Nanobody design against an Echinicola nuclear transport factor 2 family protein

The target is a nuclear transport factor 2 family protein from Echinicola, or possibly one domain of it.

Target sequence: MTEKGKFLKSFNEAFANGDIKTVLDAMTDDVEWVIVGDKTILGKAAVQSELQQMMPKAPLKISLAQIITHGKEAAVSGKIKMKDESLYAFCDTYEFSGFKNPKIKKMVSFVIKVDQTA

The site spans helices, strands and loops. Its nonpolar residues include Phe15, Ile35, Met54, Leu60, Met82 and Val111, and its polar ones include Asp38, Lys39, Glu50, Gln53, Asp84 and Lys113.

Starting nanobody sequence: DVQLVESGGGLVQPGGSLRLSCAASGRTSGIRIMGWFRQAPGKEREFVVAISRGGITHDAVSLEGRFTISRDNAKNTVYLQINSLRPEDTAVYYCASSTISFVMFALDPEQYNYWGQGTLVTVSS

Numbering is sequential along each chain and follows no antibody scheme. All structures and all effects of edits are computed, not measured. Each candidate is made from, and compared with, the best design so far, called the parent sequence.

1. Met104Leu changes a CDR3 residue that rests against the target's Met82, Tyr88 and Val111. With this edit, the binder is predicted to bind far less avidly. No reliable pose emerges, so the new contacts are unknown. Possibly branched leucine cannot fit where flexible methionine does.

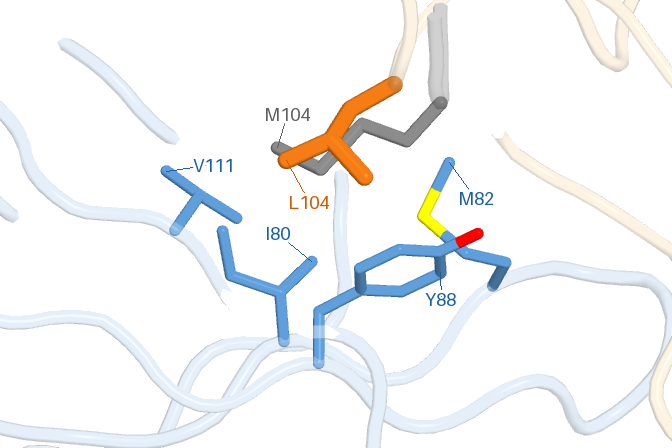
Met104Leu beside target Ile80, Met82, Tyr88 and Val111, with the old side chain gray, the new one orange and target residues blue. These views use one predicted model apiece and draw its polar contacts as dashes; the description keeps to bonds found in a majority of the models.

2. Ser52Glu/Phe102Tyr alters a CDR2 serine without steady contacts and a CDR3 ring lying against target Trp33, Ile35, Met54 and Val111. The complex is predicted to be far looser than with the parent sequence. The binder cannot be placed with confidence. A charge near target Asp38 or a hydroxyl among nonpolar groups could be responsible, but the two edits are not separated.

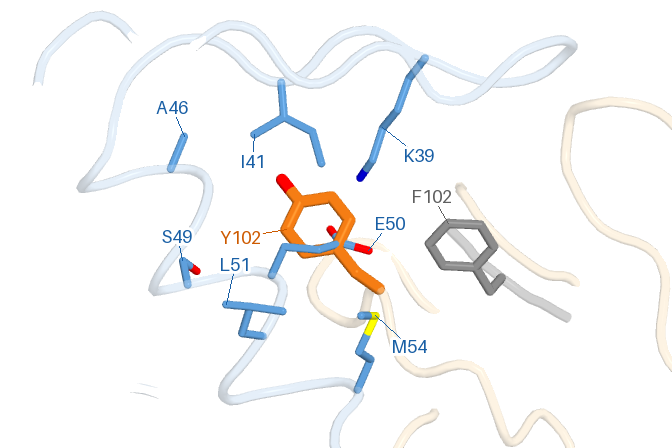
Phe102Tyr laid onto the earlier design's pose, near target Lys39, Ile41, Glu50, Leu51 and Met54.

3. Ile56Arg/Phe102Met changes a CDR2 isoleucine with no lasting contact, along with the same CDR3 ring. With both in place, the modelled target is engaged far better, and this becomes the parent sequence. Arg56 forms a salt bridge with target Asp38, which gains a hydrogen bond from binder Ser52 and loses its bridge to binder Arg32. Met102 keeps the ring's partners except Trp33. The new charge pairing and the more pliable side chain may both help, though neither is isolated.

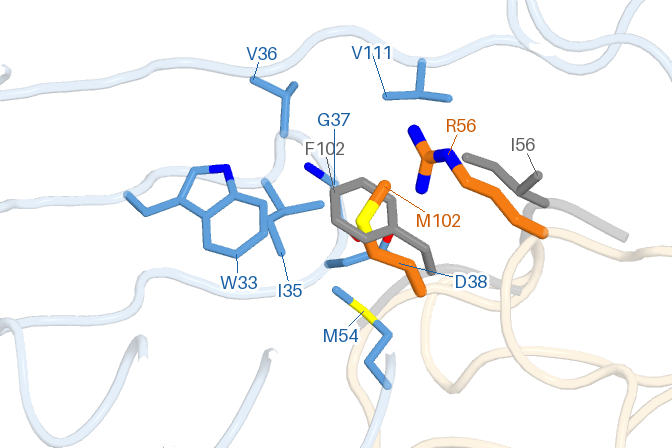
Ile56Arg/Phe102Met with target Trp33, Ile35, Gly37, Asp38, Met54 and Val111.

4. Ser101Asp replaces a CDR3 serine that touches target Lys39 and hydrogen-bonds to Glu50 through both side chain and backbone. This binder is predicted to bind more weakly than the parent sequence. Asp101 keeps the backbone bond and forms a salt bridge with Lys39, but it sits close to Glu50, where repulsion probably outweighs the gain.

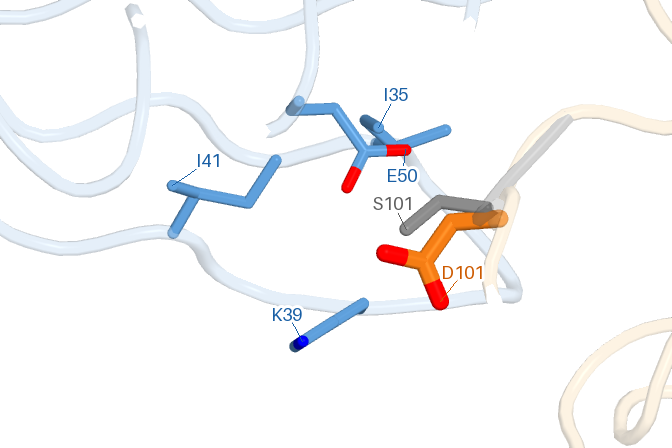
Ser101Asp with target Ile35, Lys39, Ile41 and Glu50.

5. Ser52Pro removes the CDR2 hydroxyl that now bonds to target Asp38. Computed binding is far worse than that of the parent sequence, and no dependable pose is found. Proline cannot donate that hydrogen bond, and its ring may also distort the start of the loop.

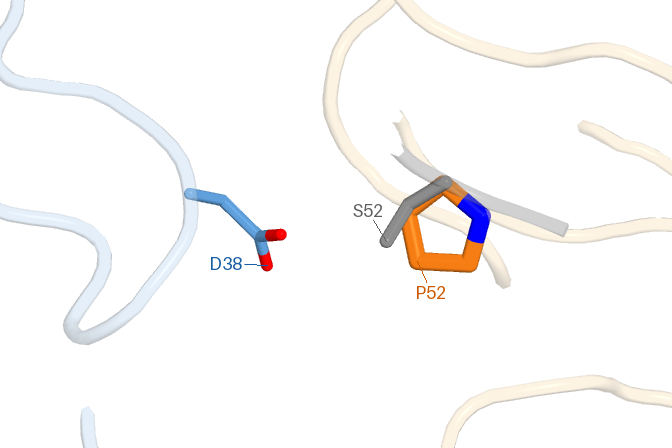
Ser52Pro laid onto the earlier design's pose, with target Asp38.

6. Phe105Leu changes a CDR3 ring nestled among target Phe15, Met54, Met55, Pro56, Leu60 and Met82. As modelled, it greatly impairs binding. Leu105 reaches only Met54, and binder Arg56 loses its salt bridge to target Asp38. Leucine seems too short to fill this nonpolar pocket.

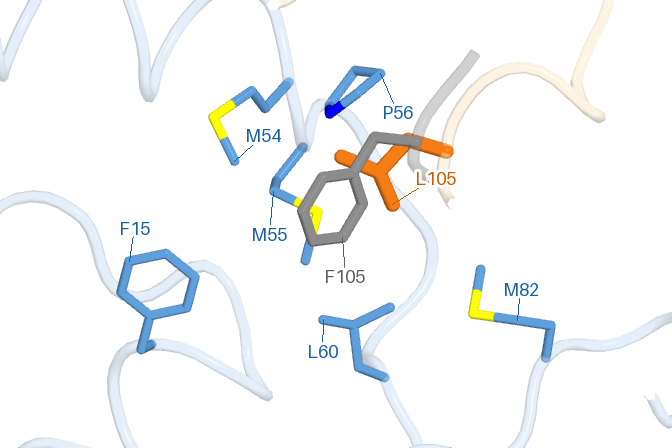
Phe105Leu with target Phe15, Met54, Met55, Pro56, Leu60 and Met82.

7. Phe105Met puts a flexible chain in place of that ring, amid the same target residues. With it, the binder is expected to bind far less avidly. Met105 retains only target Met54 and Leu60, while binder Leu107 picks up target Lys83. In this parent sequence, the rest of the interface apparently cannot make up for the lost packing.

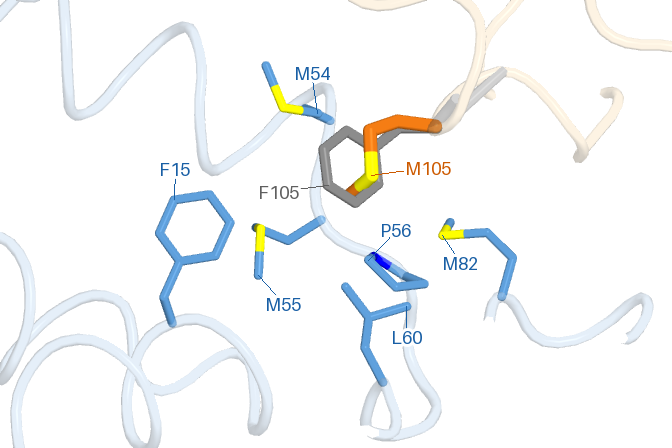
Phe105Met with target Phe15, Met54, Met55, Pro56, Leu60 and Met82.

8. Arg32His replaces a CDR1 arginine lying close to target Lys39. The predicted complex is tighter, and the edit is carried forward. His32 hydrogen-bonds to target Asp38 and lies against both Asp38 and Lys39, while the backbone of binder Thr99 gains a bond to Lys39. A smaller, mostly neutral ring probably relieves repulsion between positive charges while offering the acid a partner.

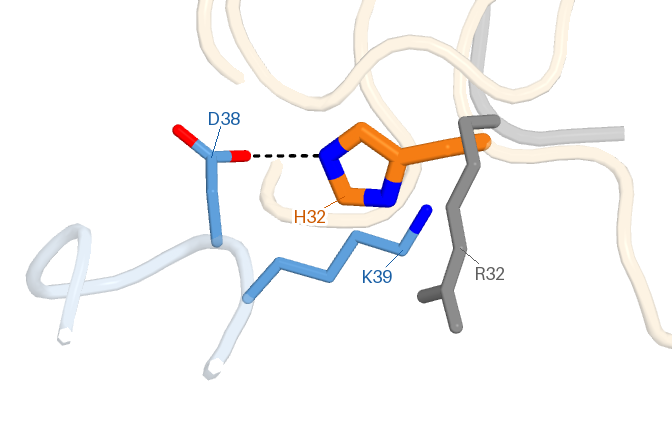
Arg32His with target Asp38 and Lys39.

9. Ile100Thr/Phe105Met alters a CDR3 isoleucine resting on target Gln53 and Met54, together with the ring in the pocket. With these in place, the target is predicted to be engaged far worse. Thr100 keeps only Met54, Met105 misses target Phe15 and Met82, and binder Arg56 lets go of target Gly37. Thinner packing is a plausible cause, though the threonine's share is unknown.

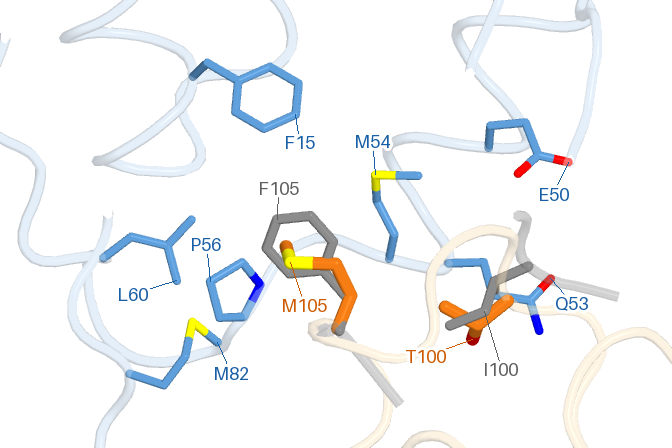
Ile100Thr/Phe105Met with target Phe15, Gln53, Met54, Pro56, Leu60 and Met82.

10. Gly54Asn adds a side chain where CDR2 just grazes target Gly37 and Asp38. This binder is computed to bind more weakly than the parent sequence. Asn54 settles against Gly37, while binder Arg56 loses its packing and hydrogen bond there. The asparagine may displace a more useful contact than it supplies.

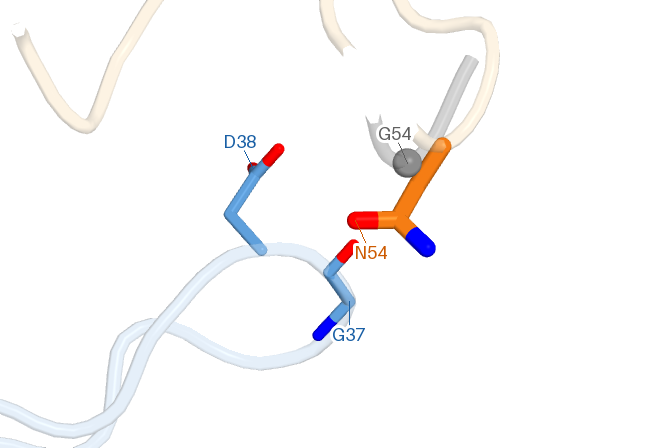
Gly54Asn with target Gly37 and Asp38.

11. Leu107Asn changes a CDR3 leucine in only light contact with target Met82 and Asp84. Predicted binding is far worse than that of the parent sequence. Asn107 still brushes Asp84, so its own contacts explain little. Elsewhere, binder Phe105 loses target Pro56 and binder Asp108 loses its salt bridge to target Lys83, suggesting that leucine helps shape the loop.

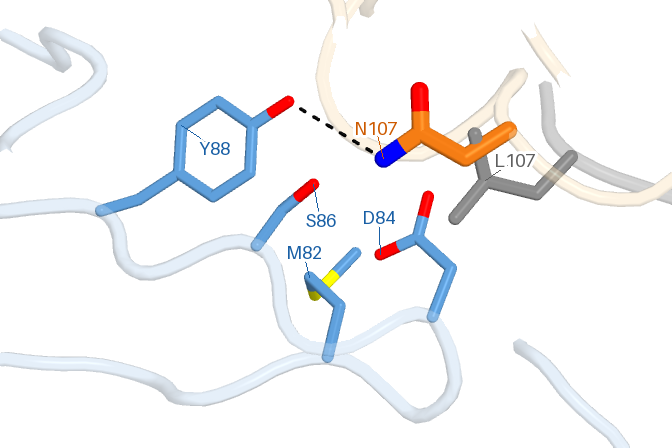
Leu107Asn with target Met82, Asp84, Ser86 and Tyr88.

12. Ser101Ala removes the hydroxyl that bonds to target Glu50 beside Lys39. As modelled, it appears to leave binding about the same. Ala101 touches both residues and keeps the backbone bond to Glu50. The hydroxyl therefore seems dispensable, provided the residue stays small and uncharged.

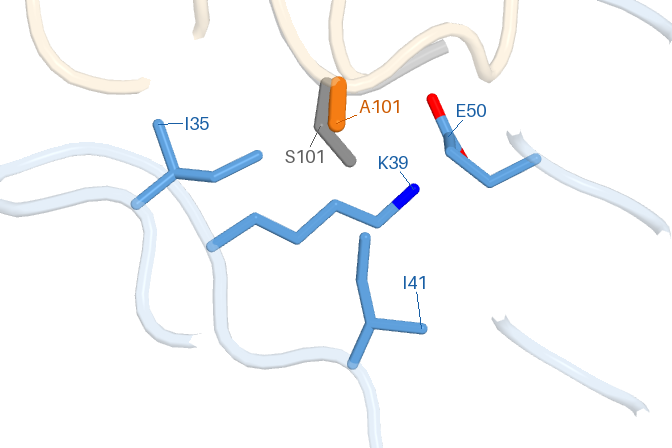
Ser101Ala with target Ile35, Lys39, Ile41 and Glu50.

13. Thr57Ile/Phe105Ile changes a CDR2 threonine that skims target Tyr88 and Lys113, plus the ring in the pocket. The binder is predicted to bind far less avidly. Ile57 has no steady contact, Ile105 reaches only target Met54, and binder His32 and Arg56 lose hydrogen bonds. An underfilled pocket would match the leucine result, but Ile57 may contribute.

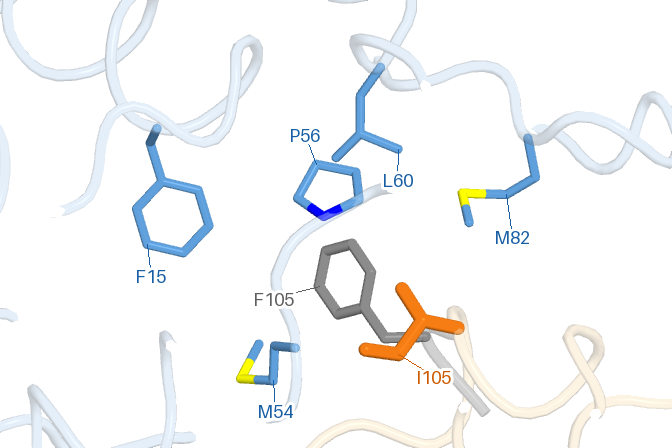
Phe105Ile with target Phe15, Met54, Pro56, Leu60 and Met82.

14. Gly54Lys replaces the glycine at the edge of target Gly37 and Asp38. The predicted complex is about as tight as with the parent sequence, which is retained. Lys54 lies against both residues without forming a salt bridge. Binder Arg56 keeps its hold on Gly37, which may be why lysine is tolerated and asparagine is not.

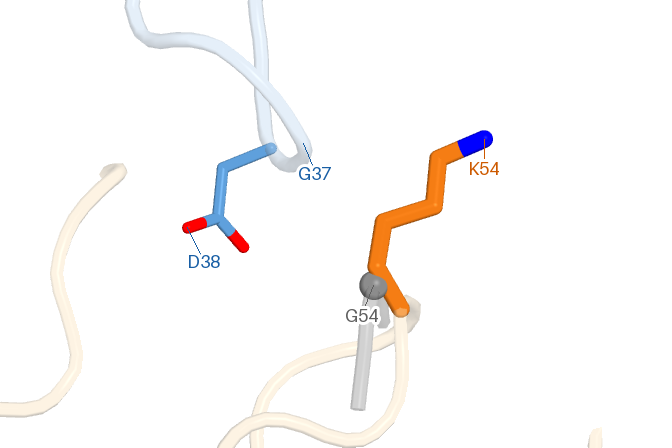
Gly54Lys with target Gly37 and Asp38.

15. Gln111Lys changes a CDR3 glutamine that hydrogen-bonds to the backbone of target Met54. With it in place, the modelled target is engaged better, and this becomes the parent sequence. Lys111 bonds instead to the backbone of target Gln53 and Met55. Binder Ser101 gains contacts with target Lys39 and Glu50, as does binder Leu107 with target Asp84. The positive amine probably suits the exposed carbonyls where the target's helix ends.

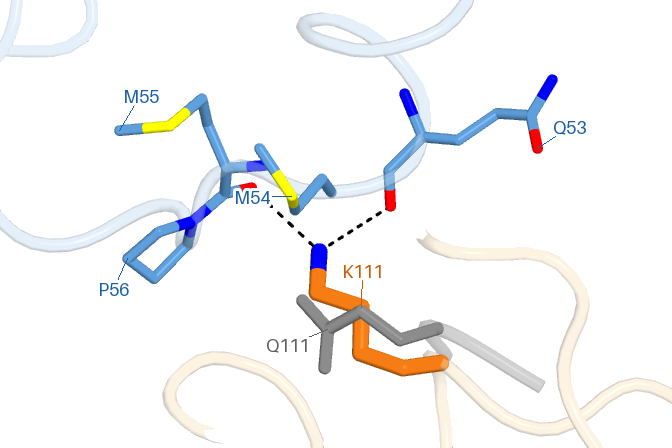
Gln111Lys with target Gln53, Met54, Met55 and Pro56.

16. Thr57Asn swaps the threonine that lightly touches target Tyr88 and Lys113. This binder is expected to bind about as strongly as the parent sequence, and the edit is not kept. Asn57 makes the same glancing contacts, so either small polar residue seems to serve at this peripheral position.

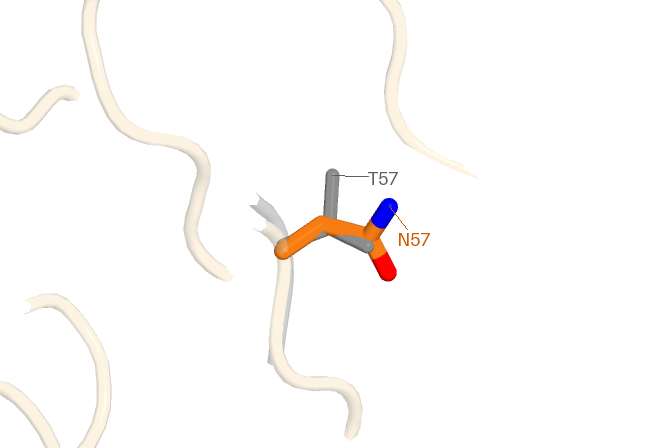
Thr57Asn, with no target residue close enough to be drawn.

17. Phe105Met is made in the current parent sequence, whose ring contacts target Phe15, Met54, Met55, Pro56, Leu60 and Met82. Predicted binding is on par with that of the parent sequence, which keeps Phe105. Met105 again reaches only Met54 and Leu60, so its contacts do not explain the difference from candidate 7. Support from binder His32 and Lys111 may make the lost packing less costly.

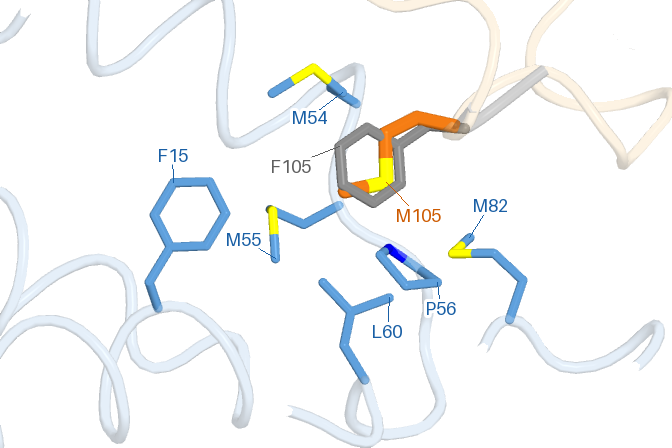
Phe105Met with target Phe15, Met54, Met55, Pro56, Leu60 and Met82.

18. Thr99Leu/Phe105Val changes that ring and a CDR3 threonine whose backbone bonds to target Lys39 and whose hydroxyl bonds to target Gln53. As modelled, the pair greatly impairs binding. Leu99 keeps only the backbone bond, Val105 touches only target Met54, and binder His32 and Arg56 lose hydrogen bonds. Both the emptier pocket and the missing hydroxyl could contribute.

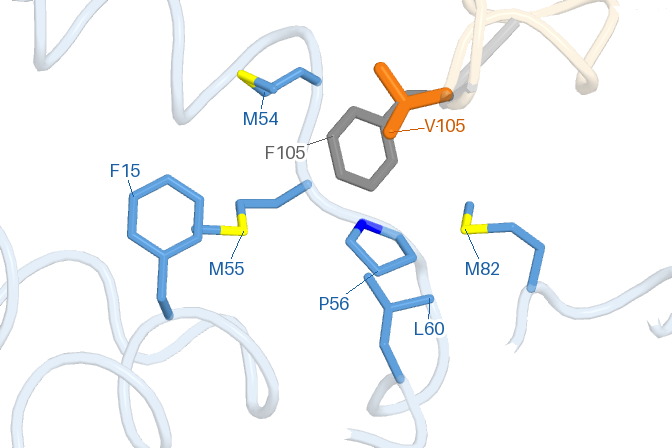
Phe105Val with target Phe15, Met54, Met55, Pro56, Leu60 and Met82.

The best design overall is candidate 15, which carries Arg32His/Ile56Arg/Phe102Met/Gln111Lys. It is predicted to bind far better than the starting nanobody, with a confidently modelled interface.

Final sequence: DVQLVESGGGLVQPGGSLRLSCAASGRTSGIHIMGWFRQAPGKEREFVVAISRGGRTHDAVSLEGRFTISRDNAKNTVYLQINSLRPEDTAVYYCASSTISMVMFALDPEKYNYWGQGTLVTVSS

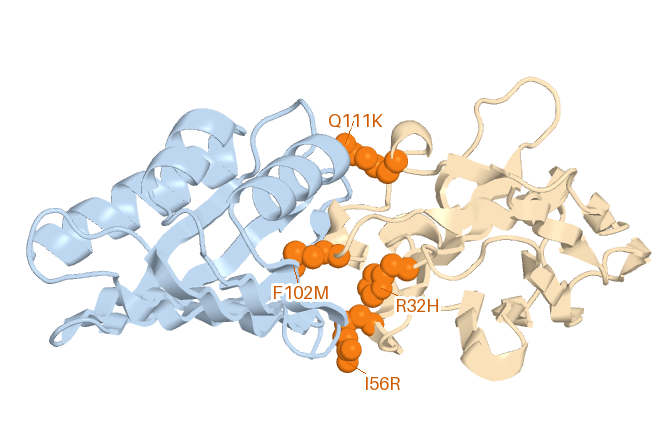
The whole final complex, with the target pale blue, the binder pale orange and the side chains that differ from the start as orange spheres.

Against this target, the predictions favor a nonpolar CDR3 core of Ile100, Met102, Met104 and Phe105. Phenylalanine at 105 makes the broadest contact with the pocket around target Phe15, Met54, Leu60 and Met82, and methionine matches it only in the sequence carrying both His32 and Lys111. Binder Met104 and Leu107 are worth keeping, the latter despite its modest direct contact.

Around that core, the predictions favor hydrogen-bond donors for target Asp38, supplied by binder His32, Ser52 and Arg56, although the benefit of Arg56 is seen only together with Met102. They also favor lysine at binder position 111, facing the backbone of target Gln53 and Met55, and a small neutral residue at binder position 101. Positions 54 and 57 of the binder accept lysine and asparagine respectively, without predicted gain.

The predictions disfavor like charges near target Lys39 or Glu50, even when a salt bridge comes with them. In the binder, they also count against proline at 52, asparagine at 54 or 107, leucine at 104 and branched aliphatic residues at 105, where isoleucine and valine are seen only alongside other edits.